# A nanobody against a bacterial probable Fe(2+)-trafficking protein

A tryptophan on one of the target's helices, with its broad aromatic face and hydrogen-bonding nitrogen, is the landmark of this site. Beside it lie further helical residues and a proline-rich loop. The target is a probable Fe(2+)-trafficking protein from bacteria, and the binder is a nanobody that meets it mainly through CDR3.

Target sequence: MADTVFCVKTQKEGEKLPRPPFPNELGQRIHDSISQDGWRLWIAHSTMLINEFRIDVSSKQGTEFLLKQCEEFFFGEGSELPPDFKPADASEDGEGS

Starting nanobody: EVQLVESGGGLVQAGGFLRLSCELRGSTSSLGEMAWFRQAPGKEREFVAGMSRSTHYAEFVKGRFTISRDNAKSTVYLQMSSLKPEDTAIYFCARANFPVAWDIEESFAYWGRGTQVTVSS

Predicted complex (target, then binder):
Amino acid sequence: MADTVFCVKTQKEGEKLPRPPFPNELGQRIHDSISQDGWRLWIAHSTMLINEFRIDVSSKQGTEFLLKQCEEFFFGEGSELPPDFKPADASEDGEGS
Amino acid sequence: EVQLVESGGGLVQAGGFLRLSCELRGSTSSLGEMAWFRQAPGKEREFVAGMSRSTHYAEFVKGRFTISRDNAKSTVYLQMSSLKPEDTAIYFCARANFPVAWDIEESFAYWGRGTQVTVSS
């Protein structure tokens, strides 16, 4: 298997993350479809969200909010894949709040 | 701006002890997801220990190192004991914005400058 993935966020081939960043379905989707460059974009974006919304990153509420924002950042509106599409590299519907 | 400031490194003999400190400065944010990484000369940086609601240790350090925190001082510690020459490295403090797999260093948004630990025989 190649060390690269076509990153749905950057729209370019890029180096994959070494493993899924989360031990769940979202983590697997990110590993399958997001490059290290795409991931770094999320890290920068999440830093801005934390500062703007004054998020307590040690709290359960803050963590849950950031994970939801992560899913929307990569796979929400603008990802351009329909919700009923089920490919091997499937995207998720990001319409959840 | 958020800063991580490590201290407590130094030269010790094998079998010795050190306590590293990492102070979070800048924002009013809580400590959150904190970790220690290390990098020996000519080697890749590697995970040592992490702390969130629970603690995690790399296989090579279990039993010898303990991570802890003092929320009042916004400080995370790495208590190192039974030190070996192979523990010689620059030790970096890092902070993630949310829980992630600990060995993905690209997920850590903030890094300290590091503190040198040298273990002599």

All structures and outcomes here are computed, with effects judged by comparing predicted interfaces, and none is measured. Numbering is sequential along each chain, with no antibody scheme. Every substitution is in the binder, and each variant is compared with the parent sequence, the best design up to that point.

## S30G

Ser30, in CDR1, hydrogen-bonds to the target's Ser58. With glycine here, predicted engagement improves, and S30G enters the parent sequence.

Gly30 only grazes the target's Asp56 and Ser58, but the binder's Ser29 now rests against Asp56, and its Val100 against the target's Phe22. The serine's hydrogen bond appears dispensable, perhaps because the binder settles differently without it.

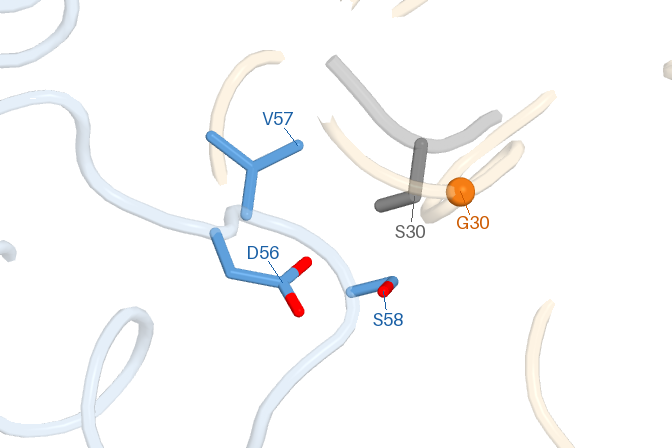
S30G beside the target's Asp56, Val57 and Ser58, with the old side chain gray, the new one orange and target residues blue. These views use one predicted model apiece and draw its polar contacts as dashes; some don't hold up in repeat predictions, and the text doesn't count them.

## G32N

Gly32, also in CDR1, makes glancing contact with the target's Ser58. The G32N variant looks like a worse binder than the parent in the prediction.

Asn32 gains no firmer hold, while the binder loses packing of Ser29 on Asp56, Pro99 on Thr63 and Ala101 on Pro21. Adding a side chain may shift CDR1 enough to unsettle CDR3 as well.

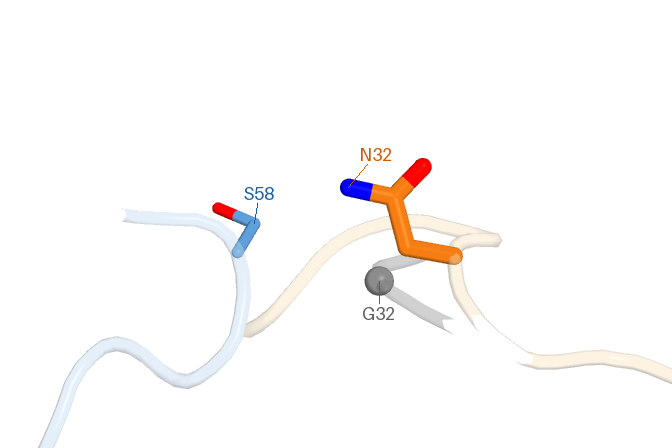
G32N near the target's Ser58.

## N97Q

Asn97, in CDR3, hydrogen-bonds to the target's helical Ser46 and Thr47 and lies against Ile50. Lengthening it to glutamine gives a large predicted regression.

No reliable bound structure emerges. Glutamine keeps the amide but carries it one carbon farther out, so the likely problem is reach: the same chemistry no longer lines up with the target's hydroxyls.

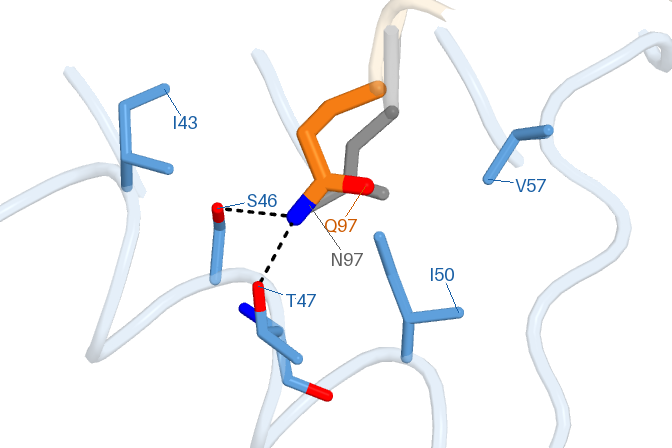
N97Q with the target's Ile43, Ser46, Thr47, Ile50 and Val57.

## F98D

Phe98, in CDR3, nestles among the target's Phe22, Trp39, Trp42, Ile43 and Leu66. With aspartate in its place, binding is expected to be far looser.

The complex can no longer be modelled with confidence. A small carboxylate presumably leaves this hydrophobic pocket unfilled and pays heavily for giving up its water.

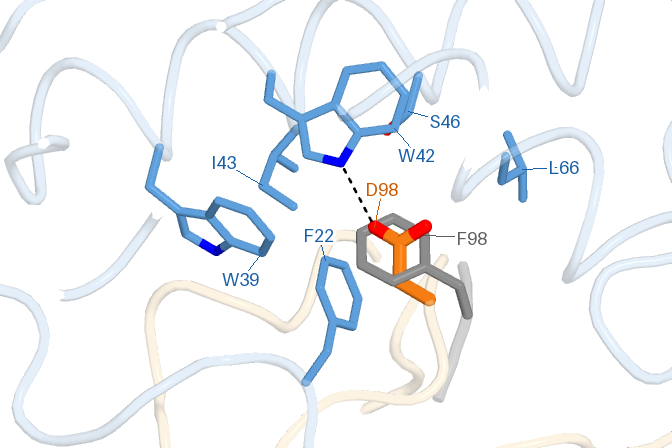
F98D among the target's Phe22, Trp39, Trp42, Ile43, Ser46 and Leu66.

## V100T

Val100, in CDR3, leans on the target's Phe22. If we introduce threonine, we see tighter predicted binding, and V100T is carried forward.

Thr100 hydrogen-bonds to the backbone of the target's Pro21, and the binder's Ala101 gains packing on Arg19. Threonine has nearly valine's shape, with a hydroxyl replacing a methyl, so it probably satisfies a backbone carbonyl without needing extra room.

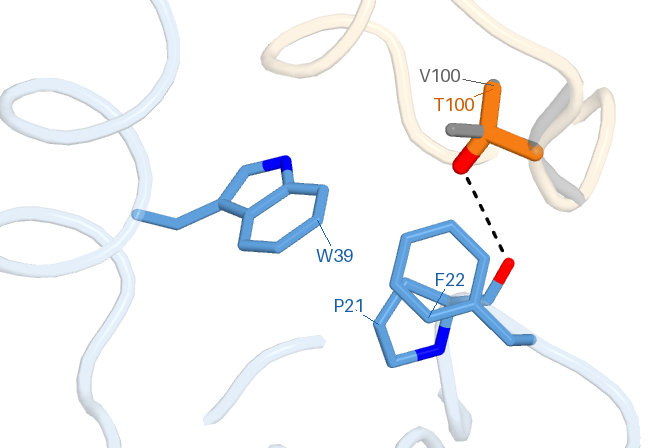
V100T with the target's Pro21, Phe22 and Trp39.

## D103F

Asp103, in CDR3, lies along the target's Arg19 and forms a salt bridge with it. Phenylalanine here sharply reduces predicted engagement.

Phe103 finds no lasting partner. The binder's Ala101 trades Arg19 for Pro23, Thr100 loses its bond to Pro21, and Glu106 loses a salt bridge with the target's Arg40. The charge pair at 103 seems to position the surrounding loop.

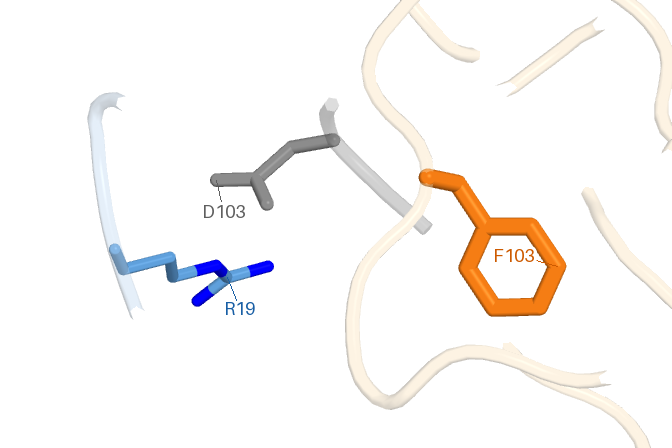
D103F beside the target's Arg19.

## I104L

Ile104, in CDR3, sits against the target's Pro18, Arg19 and Pro21. The I104L variant is predicted to be a better binder and becomes the parent sequence.

Leu104 keeps the prolines but releases Arg19, as does Ala101. The binder's Glu106 gives up its Arg40 salt bridge, gaining packing on Leu17 and a backbone hydrogen bond to Trp39. Moving the side chain's branch outward may let the loop sit more comfortably while keeping a nonpolar surface against the proline rings.

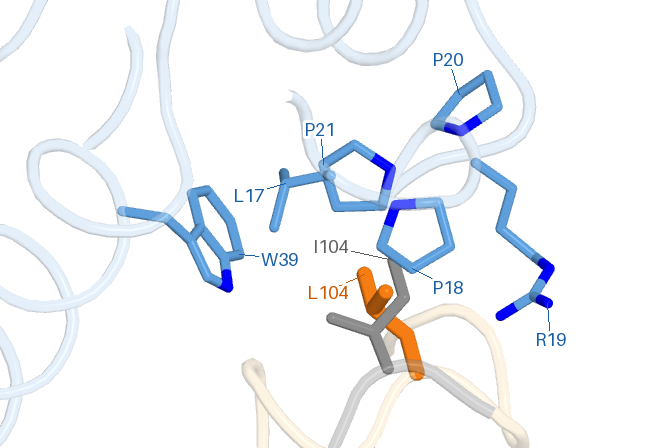
I104L with the target's Leu17, Pro18, Arg19, Pro20, Pro21 and Trp39.

## G30D

Gly30 brushes the target's Asp56 and Ser58. Aspartate here brings no appreciable predicted change, so the parent keeps glycine.

Asp30 makes the same faint contacts. This position appears tolerant, and glycine's special flexibility is therefore unlikely to be the whole explanation for its earlier advantage over serine.

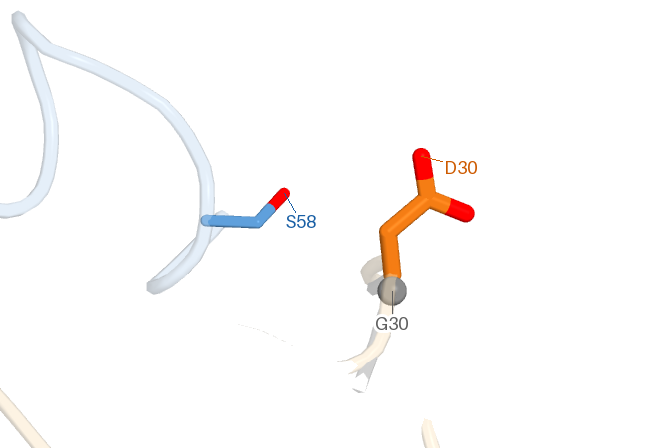
G30D near the target's Ser58.

## E106V

Glu106, in CDR3, lies against the target's Leu17 and Pro18 and makes a backbone hydrogen bond to Trp39. With valine, binding is expected to be looser.

Val106 rests on Trp39 instead, and although the binder's Ala101 regains Arg19, the glutamate's contacts are gone. A short, branched side chain probably cannot reach as far as Leu17 and Pro18.

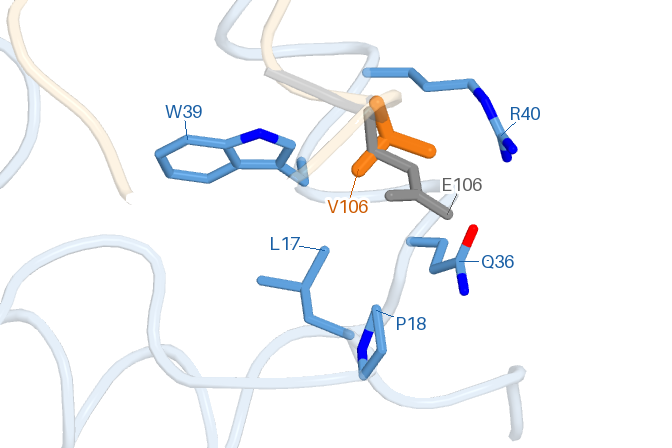
E106V with the target's Leu17, Pro18, Gln36, Trp39 and Arg40.

## N97Y

Asn97 still links the target's Ser46 and Thr47 while touching Ile50. If we introduce tyrosine, predicted binding becomes much weaker.

The model cannot place this variant reliably. Tyrosine can hydrogen-bond, but its hydroxyl lies beyond a bulky ring. As with glutamine, the side chain is probably too long for such a close approach to the helix.

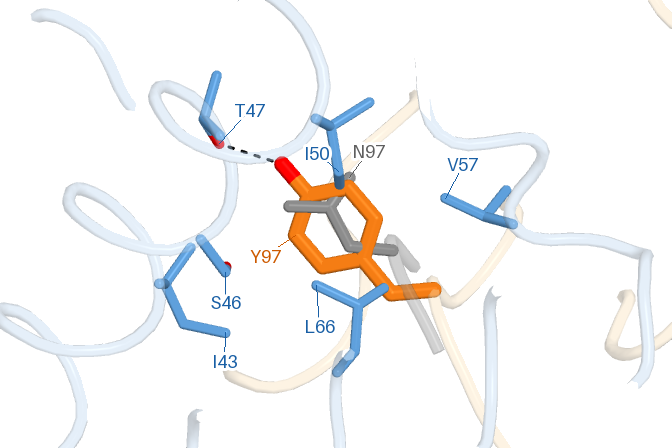
N97Y with the target's Ile43, Ser46, Thr47, Ile50, Val57 and Leu66.

## A109V

Ala109, in CDR3, just skims the target's Ile43 and Thr47. Valine here greatly reduces predicted engagement.

Val109 is equally marginal, but its neighbours rearrange. The binder's Phe98 loses Trp39 and Ile43 while gaining Leu66, and Thr100 exchanges its Pro21 hydrogen bond for packing on Trp39. The added bulk may distort CDR3, showing how a residue with little direct contact can still matter.

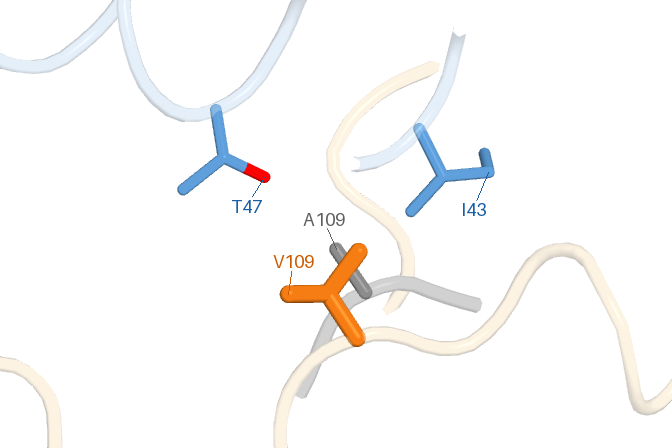
A109V near the target's Ile43 and Thr47.

## D103L

In this parent, Asp103 holds the target's Arg19 through packing, a salt bridge and a backbone hydrogen bond. The D103L variant looks like a far worse binder in the prediction.

It yields no dependable bound arrangement. Leucine branches much as aspartate does but has no charge, which points to the missing carboxylate as the likely cause.

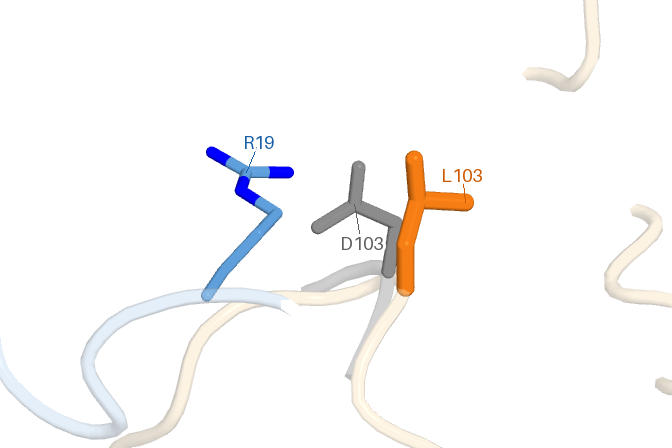
D103L beside the target's Arg19.

## D103W

The same Asp103, paired with the target's Arg19, now becomes tryptophan. The result is a large predicted regression from the parent.

Trp103 has no stable contact with the target. The binder's Leu104 picks up Arg19, but Thr100 loses its bond to Pro21. Aromatic rings can stack against arginine, yet neither ring tried here does so, and the site seems to need the opposite charge.

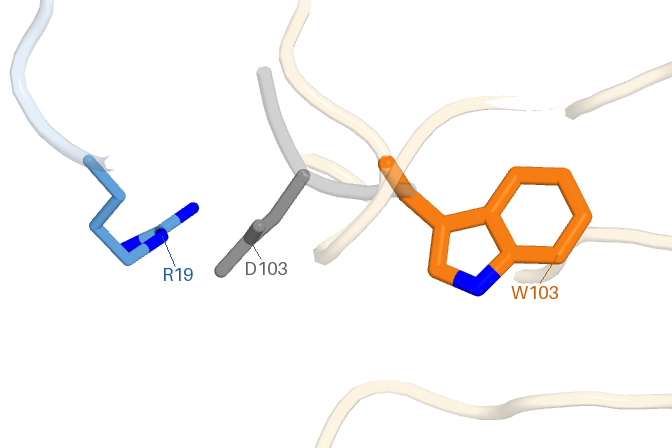
D103W beside the target's Arg19.

## S107K

Ser107, in CDR3, both touches and hydrogen-bonds to the target's Trp39. With lysine, binding is expected to be much looser.

No trustworthy complex is obtained. Serine offers a hydroxyl very close to the backbone, and a long, charged side chain probably cannot fit the same space beside the indole.

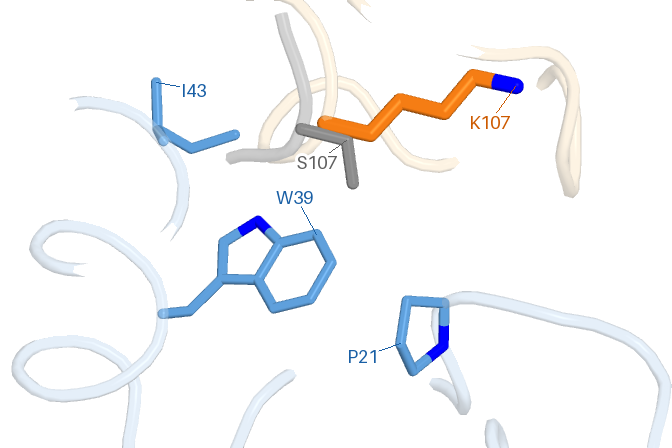
S107K with the target's Pro21, Trp39 and Ile43.

## T28N and E33P

Neither Thr28 nor Glu33, both in CDR1, has a persistent contact with the target. If we introduce asparagine and proline together, predicted binding tightens, and both enter the parent sequence.

Asn28 stays clear of the target, and Pro33 only grazes Val57. The binder's Gly32 gains a backbone hydrogen bond to Ser58, while Ser29 loses its packing on Asp56. A reshaped CDR1 backbone is a plausible cause, but neither substitution can be credited alone.

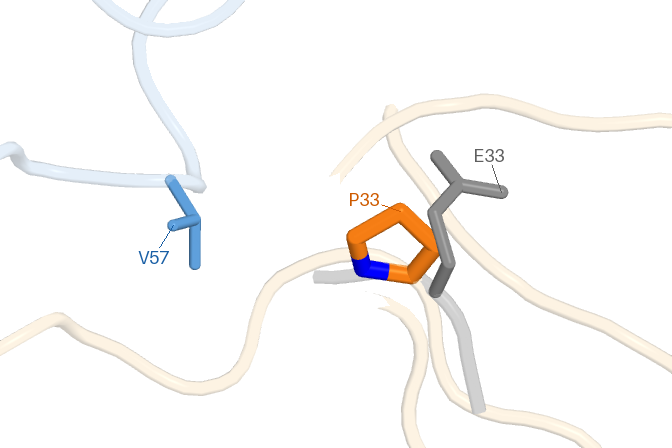
E33P near the target's Val57.

## S107N

Ser107 remains tucked against the target's Trp39 and hydrogen-bonded to it. Asparagine here strongly reduces predicted engagement.

Asn107 keeps the hydrogen bond but not the packing. The binder also loses packing of Phe98 on Ile43 and Asp103 on Arg19, along with the bond from Thr100 to Pro21. Taken with lysine, this suggests that a larger side chain pushes CDR3 out of place even when it can hydrogen-bond.

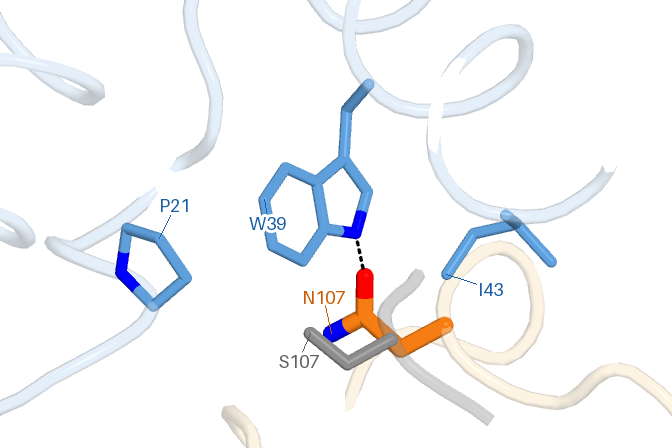
S107N with the target's Pro21, Trp39 and Ile43.

## F98D in the updated parent

Phe98 now contacts the target's Phe22, Trp39, Trp42, Ile43 and Ser46. In this background, the F98D variant again looks like a far worse binder by prediction.

Asp98 retains only Phe22. The binder's Pro33 settles on Val57 and Asn97 bonds to the Ile43 backbone, but Gly32 loses its bond to Ser58, Pro99 its packing on Thr63 and Thr100 its bond to Pro21. The intervening improvements apparently cannot compensate for an emptied pocket.

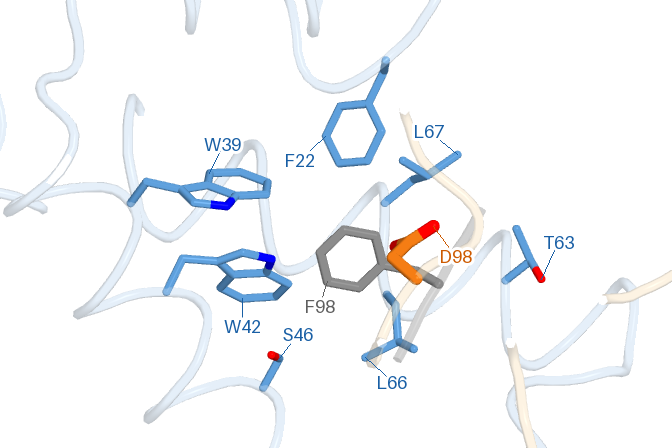
F98D with the target's Phe22, Trp39, Trp42, Ser46, Thr63, Leu66 and Leu67.

## N97M and T100V

Asn97 bonds to the target's Ser46 and Thr47 and touches Ile50, while Thr100 bonds to the Pro21 backbone. Replacing them with methionine and valine gives a large predicted regression.

The binder's position becomes uncertain. Both substitutions remove hydrogen-bonding groups, and their effects cannot be separated here. Methionine is the stronger suspect, since earlier parents bound in the model with Val100, whereas every longer residue at 97 accompanies a severe predicted loss.

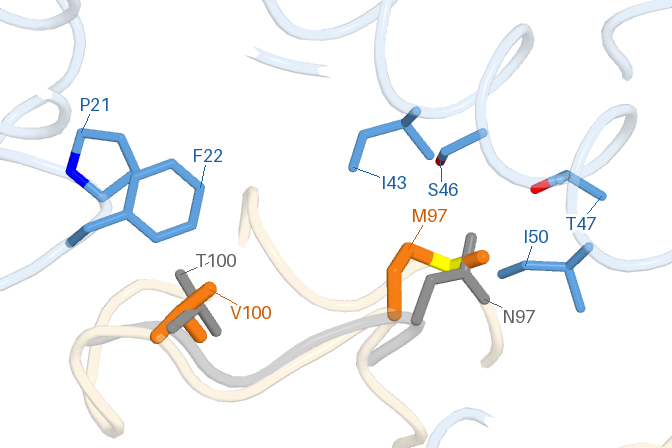
N97M and T100V with the target's Pro21, Phe22, Ile43, Ser46, Thr47 and Ile50.

## What this target wants from a binder

The best design carries T28N, S30G, E33P, V100T and I104L. It is predicted to bind far better than the starting nanobody, with a confidently modelled interface.

Final nanobody: EVQLVESGGGLVQAGGFLRLSCELRGSNSGLGPMAWFRQAPGKEREFVAGMSRSTHYAEFVKGRFTISRDNAKSTVYLQMSSLKPEDTAIYFCARANFPTAWDLEESFAYWGRGTQVTVSS

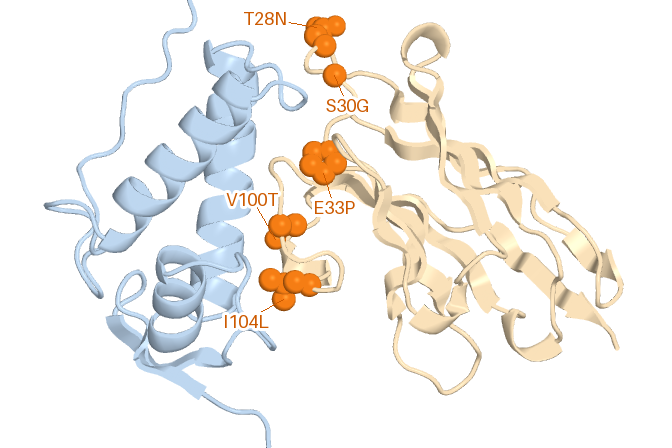
The final complex, with the target pale blue, the binder pale orange and side chains that differ from the start shown as orange spheres.

The predictions favor an interface carried by CDR3. Against the target's helices, they favor a large hydrophobic ring at binder position 98, filling the pocket of Phe22, Trp39, Trp42 and Ile43. Around it they favor compact residues: Asn97 bonding to Ser46 and Thr47, Ser107 beside Trp39, and Ala109.

Along the target's proline-rich loop, the predictions favor a hydroxyl at binder position 100 for the Pro21 backbone, a carboxylate at 103 for Arg19, leucine at 104 against the prolines, and a long glutamate at 106 reaching Leu17, Pro18 and Gln36. CDR1 contributes through its backbone, with Ser29 and Gly32 bonding to the target's Val57 and Ser58, and position 30 accepts either glycine or aspartate.

The predictions disfavor extra bulk at binder positions 32, 97, 107 and 109, an acid at 98, hydrophobic residues at 103, and a short, branched side chain at 106.